# Antibody mutations at the strands and loops of a DUF2171 protein

The surface this antibody covers is a patch of beta strands and connecting loops, where small hydrophobic side chains lie among charged ones. It belongs to a DUF2171 domain-containing protein from Roseomonas, and the binder is an Fv, a pair of heavy and light variable domains. All structures and binding effects here are computed, not measured.

Target sequence: MVDTTMIQEGMAVVDCQGEALGSVDHLGAGRLLLRQGAGPVRPIPLSEVSEVRGEAVVLQLSRSEVQRLKQRPDRESHTEA

Starting binder: VH: QVQLQESGPGLVKPSETLSLTCTVSGFTDSDTSIHWVRQAPGKGLEWLGVILGFKYTFYNTPFTSRLTISVDTSKNQFSLKLSSVTAADTAVYYCARSENFILLHWGQGTLVTVSS VL: EIVLTQSPDFQSVTPKEKVTITCRASQSVRRNLHWYQQKPDQSPKLLIKHASTLESGIPSRFSGSGSGTDFTLTINSLEAEDAATYYCQQSKSTLRTFGQGTKLEIK

In silico complex, binder last:
Amino acid sequence: MVDTTMIQEGMAVVDCQGEALGSVDHLGAGRLLLRQGAGPVRPIPLSEVSEVRGEAVVLQLSRSEVQRLKQRPDRESHTEA
Amino acid sequence: QVQLQESGPGLVKPSETLSLTCTVSGFTDSDTSIHWVRQAPGKGLEWLGVILGFKYTFYNTPFTSRLTISVDTSKNQFSLKLSSVTAADTAVYYCARSENFILLHWGQGTLVTVSS
Amino acid sequence: EIVLTQSPDFQSVTPKEKVTITCRASQSVRRNLHWYQQKPDQSPKLLIKHASTLESGIPSRFSGSGSGTDFTLTINSLEAEDAATYYCQQSKSTLRTFGQGTKLEIK
């Protein structure tokens, strides 16, 4: 079972091929919020995390699968435990 | 305690590849993340890139085509290669280990001069 | 890219004075902002982590404040050994960036 309690803001996020996707913006409600630029964040369920390695979060999703997930407006910068 | 030591040639000719090694001691796991930072004479700090967890590399945007960061895990040696160098690449080069996403442990730095 | 802009670039200071250095981020980094000190011919040394947490071994005359885009490093009673260049650095993005630096010299 993957231990996601080590995931923090600023960690790199990579896809299942090891390709860079962005950074962890924050965490909340069983999800990490992926930052890919100045636009809205993209919620990723923590169940999609396959590995936490150093300061990197590895997803079991491909880049194209991640891109199909709905984005959220970035109105808030806060962390949920 | 964590110690980092940069090594490599101090002089590199233009158009050639700058190649440096960072030897890291005093850590006990494979989750180490090593950053490279440089500082041109009289200038500020410039972040070049990182290797996370001995595996995932990320490069600062201007360097994506020229920079390679790698590791030899059997020796705890991290390498930086910067291709096609010019005088603008003259700098002190540092390796640093991050801890909780902060560059806590720094090497002494090594000056690399790009000159004919 | 998150750009960090420090102010001032340079300041000539007198011992015992209070010194304030600012760092402004081009977008919110929340509290993922850290301060480093670099003395001549030395490697940078961490002073303040996560905007306001003093690193172990750093004198209490140093303090940090701020959140979001505006951050301040304060030296409450400057000592001669504090003459150095100070850098802010953000860890909100995997692509780390540094401010351009603030050099403090003793008058």

Numbering runs sequentially along each chain rather than following an antibody scheme. Binder residues are marked heavy or light, and all others belong to the target. Each design is compared with the current lead, the best variant so far, which at first is the starting binder.

## Heavy CDR2 and the light-chain loops

Q: What do heavy F58I and light K92F do to binding?

A: They enhance predicted binding, and this design becomes the current lead. In CDR3, light Lys92 gives up salt bridges with target Glu9 and Asp25, and its phenylalanine replacement rests against Arg35. In CDR2, heavy Ile58 still meets Ala20 but no longer reaches Ala12 or Val14. An aromatic face may suit the neighbourhood of an arginine better than another positive charge, though either mutation could supply the gain.

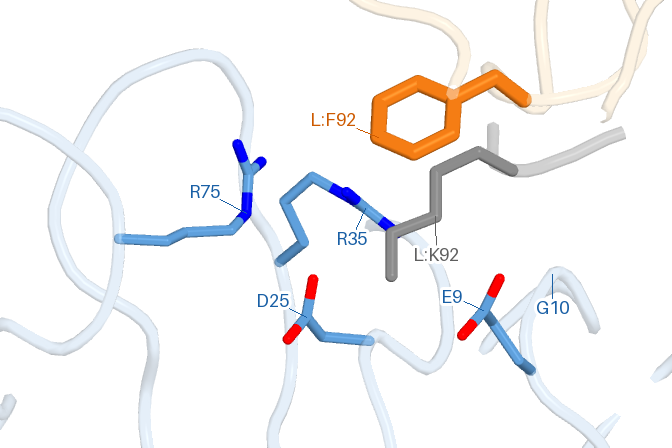
Light K92F, with the old side chain in gray, the new one in orange, and target residues including Glu9, Asp25 and Arg35 in blue. Only one of the repeated predictions is pictured each time, with dashes for its possible hydrogen bonds; a bond that most other predictions lack is treated as absent in the text.

Q: What's the verdict on heavy Y56H with light F92D?

A: Unfavourable, with far weaker predicted binding. In the lead, heavy Tyr56 lies across target Val14, Gly18, Arg53 and Val58 and hydrogen-bonds to Glu51. The smaller, more polar histidine may cover this patch poorly, while light F92D removes the ring beside Arg35. The variant cannot be placed reliably on the target, so its contacts are unknown.

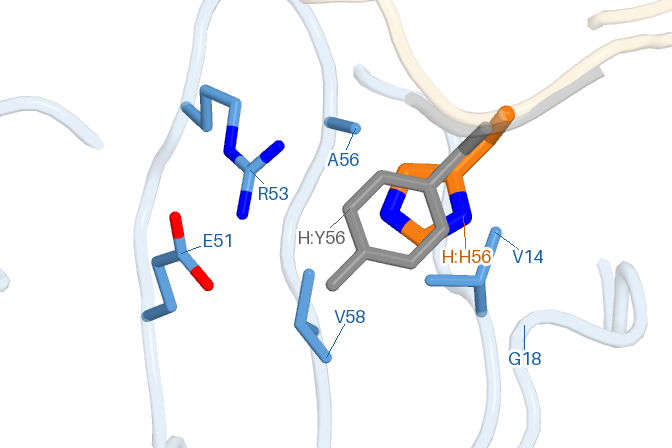
Heavy Y56H beside target Val14, Glu51, Arg53 and Val58.

Q: Does the design with heavy G53Q and light R30K bind better or worse than the current lead?

A: Worse; predicted binding drops sharply, and no dependable bound structure emerges. In the lead, the backbone of heavy Gly53 hydrogen-bonds to target Arg53, while light Arg30 in CDR1 forms salt bridges with Glu9 and Asp25. Lysine keeps the charge but offers fewer hydrogen-bond donors, and glutamine might strain a loop shaped around glycine.

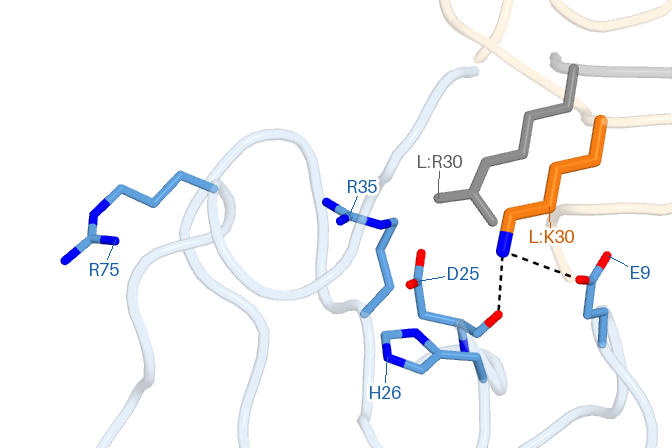
Light R30K near target Glu9, Asp25, His26 and Arg35.

## Around light CDR3

Q: Compared with the current lead, does heavy F101M with light F92Y improve binding?

A: No, predicted binding is on a par, and neither mutation is kept. In CDR3, heavy Met101 preserves the phenylalanine's contacts with target Gln8, Gly10, Met11 and Glu55 and adds Glu9. Light Tyr92 stays against Arg35, gaining a hydrogen bond to it and a backbone bond to Ser23. The extra contacts bring no evident advantage.

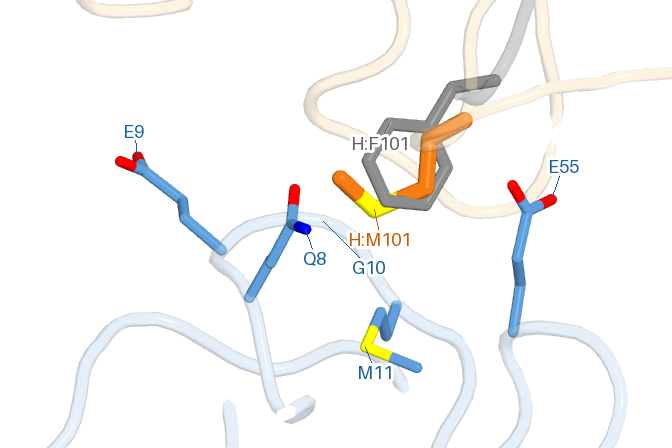
Heavy F101M among target Gln8, Glu9, Gly10, Met11 and Glu55.

Q: How do heavy F54D and light F92N affect binding?

A: They greatly impair it in the prediction. Heavy Phe54 only grazes target Arg53, whereas the aspartate forms a salt bridge there. Light Asn92, however, abandons the packing against Arg35, and heavy Asn100 loses its backbone hydrogen bond to Glu55. These losses may outweigh the new charge pairing.

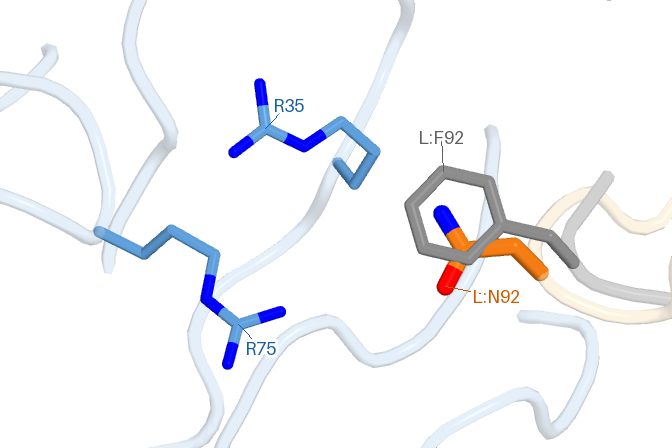
Light F92N with target Arg35 and Arg75.

## Heavy CDR2 and light CDR1

Q: What's the verdict on heavy L52F with light R30A?

A: Unfavourable: computed binding is much weaker. In the lead, heavy Leu52 sits against target Ala56, where a rigid ring might not fit. Light Ala30 cannot make the arginine's salt bridges to Glu9 and Asp25. Without a trustworthy model of this complex, both explanations remain tentative.

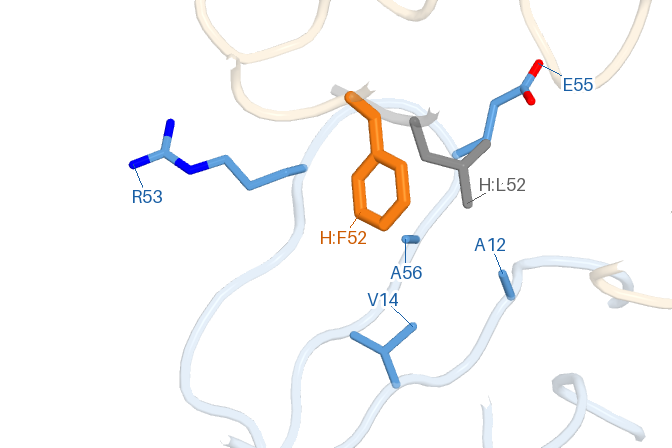
Heavy L52F near target Ala12, Val14, Glu55 and Ala56.

Q: Is binding better or worse with heavy I58M and light R30L?

A: Worse; expected binding falls steeply. A longer, flexible chain replaces heavy Ile58 beside target Ala20, and light Leu30 offers the acidic Glu9 and Asp25 no charge partner. How this variant would sit on the target is uncertain, so contacts cannot settle the cause.

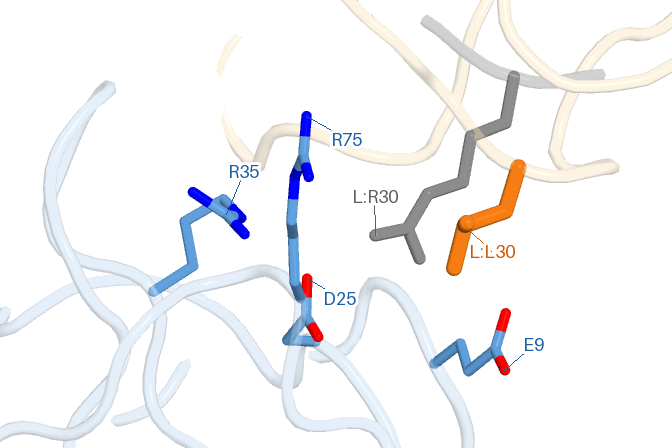
Light R30L with target Glu9, Asp25 and Arg35.

## The loops around target Glu55

Q: Does heavy S33D with light F92M improve on the current lead?

A: No, predicted binding declines greatly. In CDR1, heavy Ser33 hardly reaches target Glu55. The aspartate presses against Gly54 and Glu55 and hydrogen-bonds to the latter's backbone, but brings negative charges together. Light Met92 gains a backbone bond to Ser23 and loses the packing against Arg35. Repulsion, lost packing or both could be responsible.

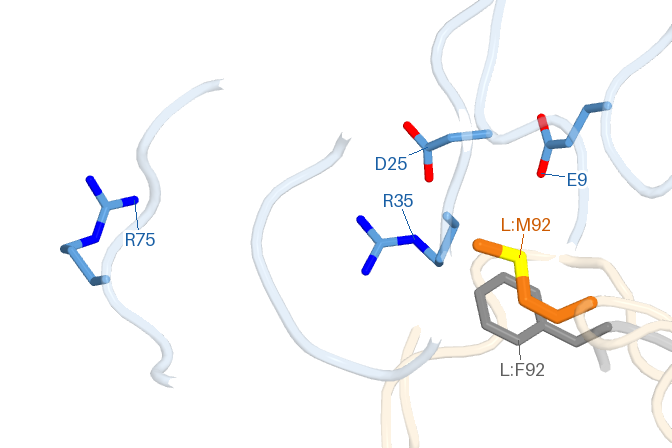
Light F92M near target Glu9, Asp25 and Arg35.

Q: What do heavy D31P and heavy S98I do to binding?

A: They severely impair modelled binding. Heavy Asp31 hydrogen-bonds to the backbone of target Gly54, whereas proline makes no lasting contact. Heavy Ile98 replaces the serine's hydrogen bond to Glu55 with nonpolar bulk, and heavy Asn100 and heavy Phe101 lose their backbone bonds to that glutamate. Stripping polar partners from a charged group is probably costly.

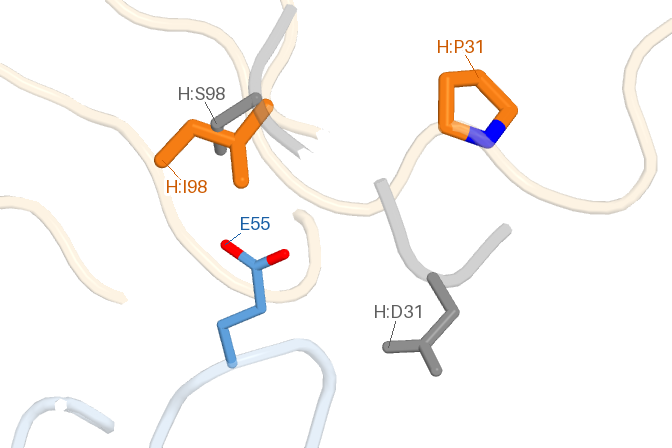
Heavy D31P and heavy S98I around target Glu55, with the old binder laid onto the new pose.

## The CDR3 and CDR1 loops of both chains

Q: What's the verdict on heavy F101M with light T94A?

A: Favourable: predicted binding improves greatly, and this becomes the current lead. Heavy Met101 keeps contact with target Gly10, Met11 and Glu55. Light Ala94 still touches Ala12 and gains a backbone hydrogen bond to Ser23, while light Asn32 and light Phe92 settle against Glu9. Alanine may allow a closer approach. The earlier neutral design containing heavy F101M points toward light T94A, but it also carries light F92Y, so neither mutation is isolated.

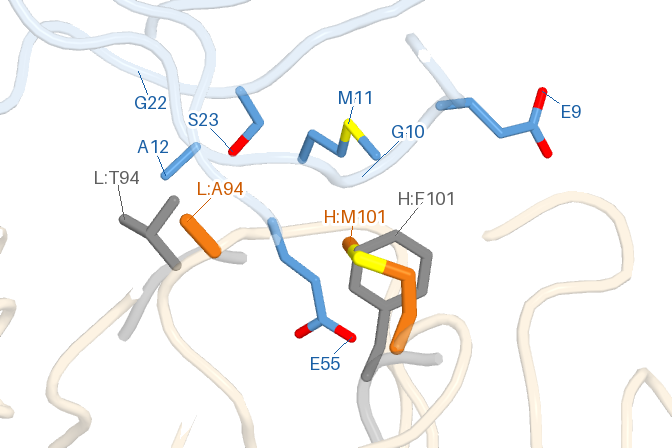
Heavy F101M and light T94A with target Gly10, Met11, Ala12, Ser23 and Glu55.

Q: Does the design with heavy D31S and light R30L bind better or worse than this lead?

A: Worse; predicted binding drops. Heavy Ser31 loses the aspartate's contact with target Arg53 and its hydrogen bond to the Gly54 backbone. Light Leu30 merely brushes Glu9, without the salt bridges to it and Asp25. Lost polar contacts on either chain could explain the decline.

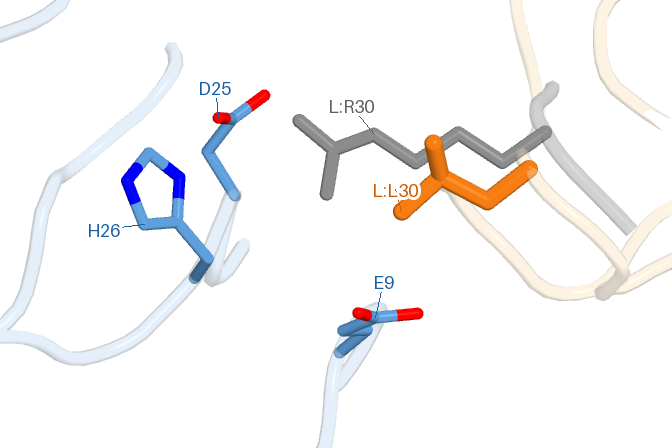
Light R30L beside target Glu9, Asp25 and His26.

Q: Compared with the current lead, does heavy S33N with light F92L improve binding?

A: Yes, computed binding improves, and both mutations are carried forward. Where serine only skims the surface, heavy Asn33 fits against target Gly54 and Glu55 and hydrogen-bonds to the Glu55 backbone. These match the contacts of the earlier aspartate, without its negative charge. Light Leu92 keeps Arg35, trades Glu9 for Asp25 and makes a backbone bond to Ser23, although light Ala94 loses its contacts with Ala12 and Ser23. Light Gln27 also reaches Arg35 and Ala38. Either mutation may contribute.

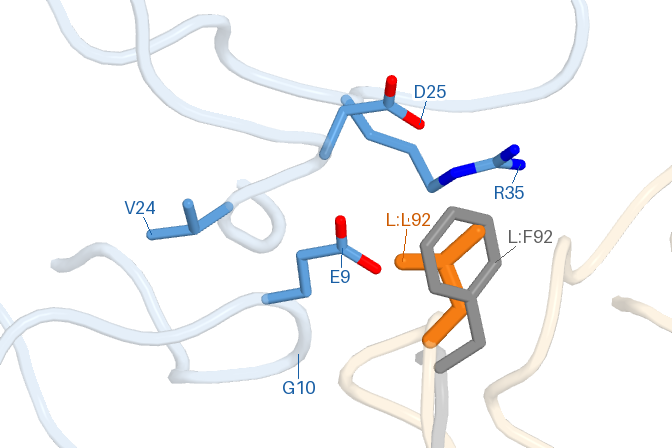
Light F92L among target Glu9, Val24, Asp25 and Arg35.

## Heavy CDR2 and CDR3

Q: How do heavy Y56Q and heavy M101N affect binding?

A: They impair predicted binding. Heavy Gln56 retains only target Val14 from the broad patch under the tyrosine. Heavy Asn101 keeps Met11 and the backbone bond to Glu55 and adds a hydrogen bond to the Glu9 backbone, but no longer lies against Gln8, Gly10 or Glu55. Both polar replacements cover less surface, a plausible cause of the loss.

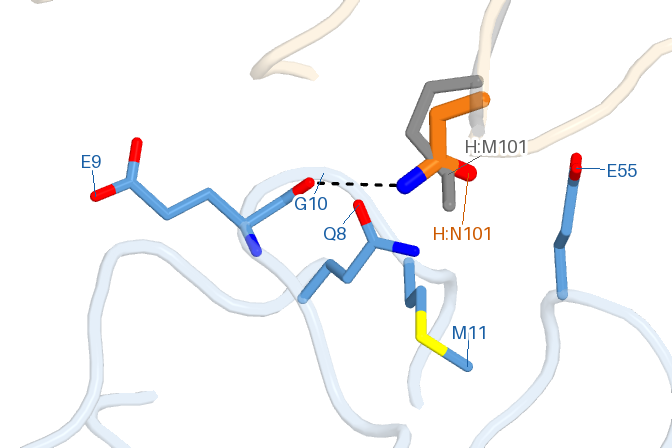
Heavy M101N with target Gln8, Glu9, Gly10, Met11 and Glu55.

## Around target Glu9 and Arg35

Q: What's the verdict on light S28Y with light R30S?

A: Neutral. Predicted binding is about the same, and the lead stands. Light Tyr28 keeps the hydrogen bond to target Arg35, which uses the binder's backbone. Light Ser30 loses the salt bridges to Glu9 and Asp25. The contacts do not explain why this is tolerated, but the arginine appears replaceable in this setting.

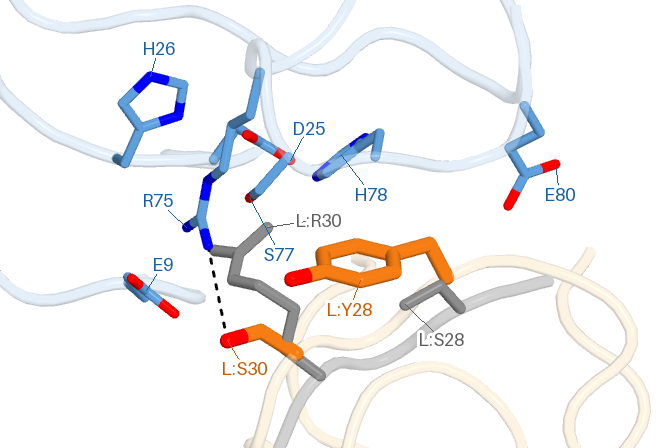
Light R30S and light S28Y near target Glu9, Asp25, His26, Arg75 and His78.

Q: Is binding better or worse with heavy M101Y and light L92D?

A: Worse; modelled binding drops a long way. Heavy Tyr101 keeps most of the methionine's contacts but loses target Gly10. Light Asp92 exchanges the leucine's packing for a salt bridge with Arg35 and lands near the negatively charged Glu9. Light Gln27 also lets go of Arg35 and Ala38. Repulsion and lost packing may outweigh the new bridge.

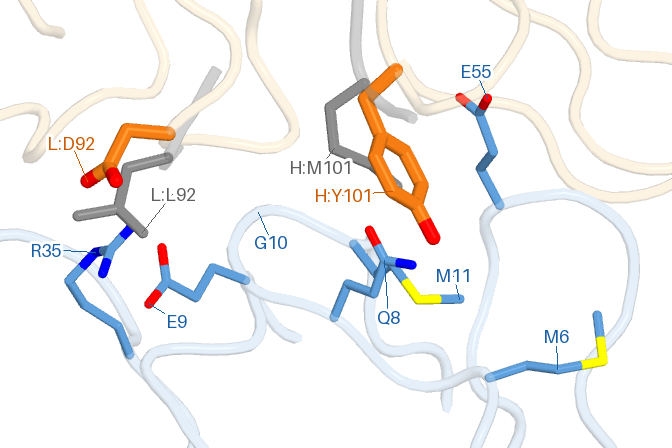
Heavy M101Y and light L92D with target Gln8, Glu9, Met11, Arg35 and Glu55.

## The whole interface

The best design overall carries heavy S33N, F58I and F101M with light K92L and T94A. Its predicted binding is far better than the starting binder's, and its interface is modelled with confidence.

Final binder: VH: QVQLQESGPGLVKPSETLSLTCTVSGFTDSDTNIHWVRQAPGKGLEWLGVILGFKYTIYNTPFTSRLTISVDTSKNQFSLKLSSVTAADTAVYYCARSENMILLHWGQGTLVTVSS VL: EIVLTQSPDFQSVTPKEKVTITCRASQSVRRNLHWYQQKPDQSPKLLIKHASTLESGIPSRFSGSGSGTDFTLTINSLEAEDAATYYCQQSLSALRTFGQGTKLEIK

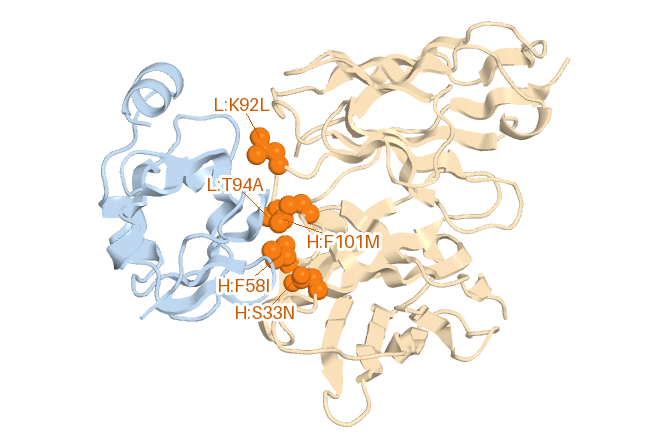
The final complex, with the target in pale blue, the binder in pale orange, and side chains that differ from the start as orange spheres.

On the heavy chain, the predictions favour uncharged hydrogen-bonding partners around target Glu55: heavy Asn33, heavy Ser98 and the heavy CDR3 backbone, with heavy Asp31 holding the neighbouring Gly54. They also favour broad coverage of the Val14 and Val58 patch by heavy Tyr56, and a hydrophobic side chain such as heavy Met101 against Gly10 and Met11. Every lead retains heavy Leu52 and heavy Gly53.

On the light chain, they favour leucine or an aromatic ring at position 92 against target Arg35, and a small residue at 94. Light Arg30 is a sound default opposite Glu9 and Asp25, although serine is tolerated alongside light Tyr28.

Designs fare worse in the predictions when they place aspartate near target Glu55 or Glu9, remove Glu55's hydrogen-bond partners, or trade broad packing for small polar groups. Because the mutations come in pairs, these preferences for individual positions remain inferences.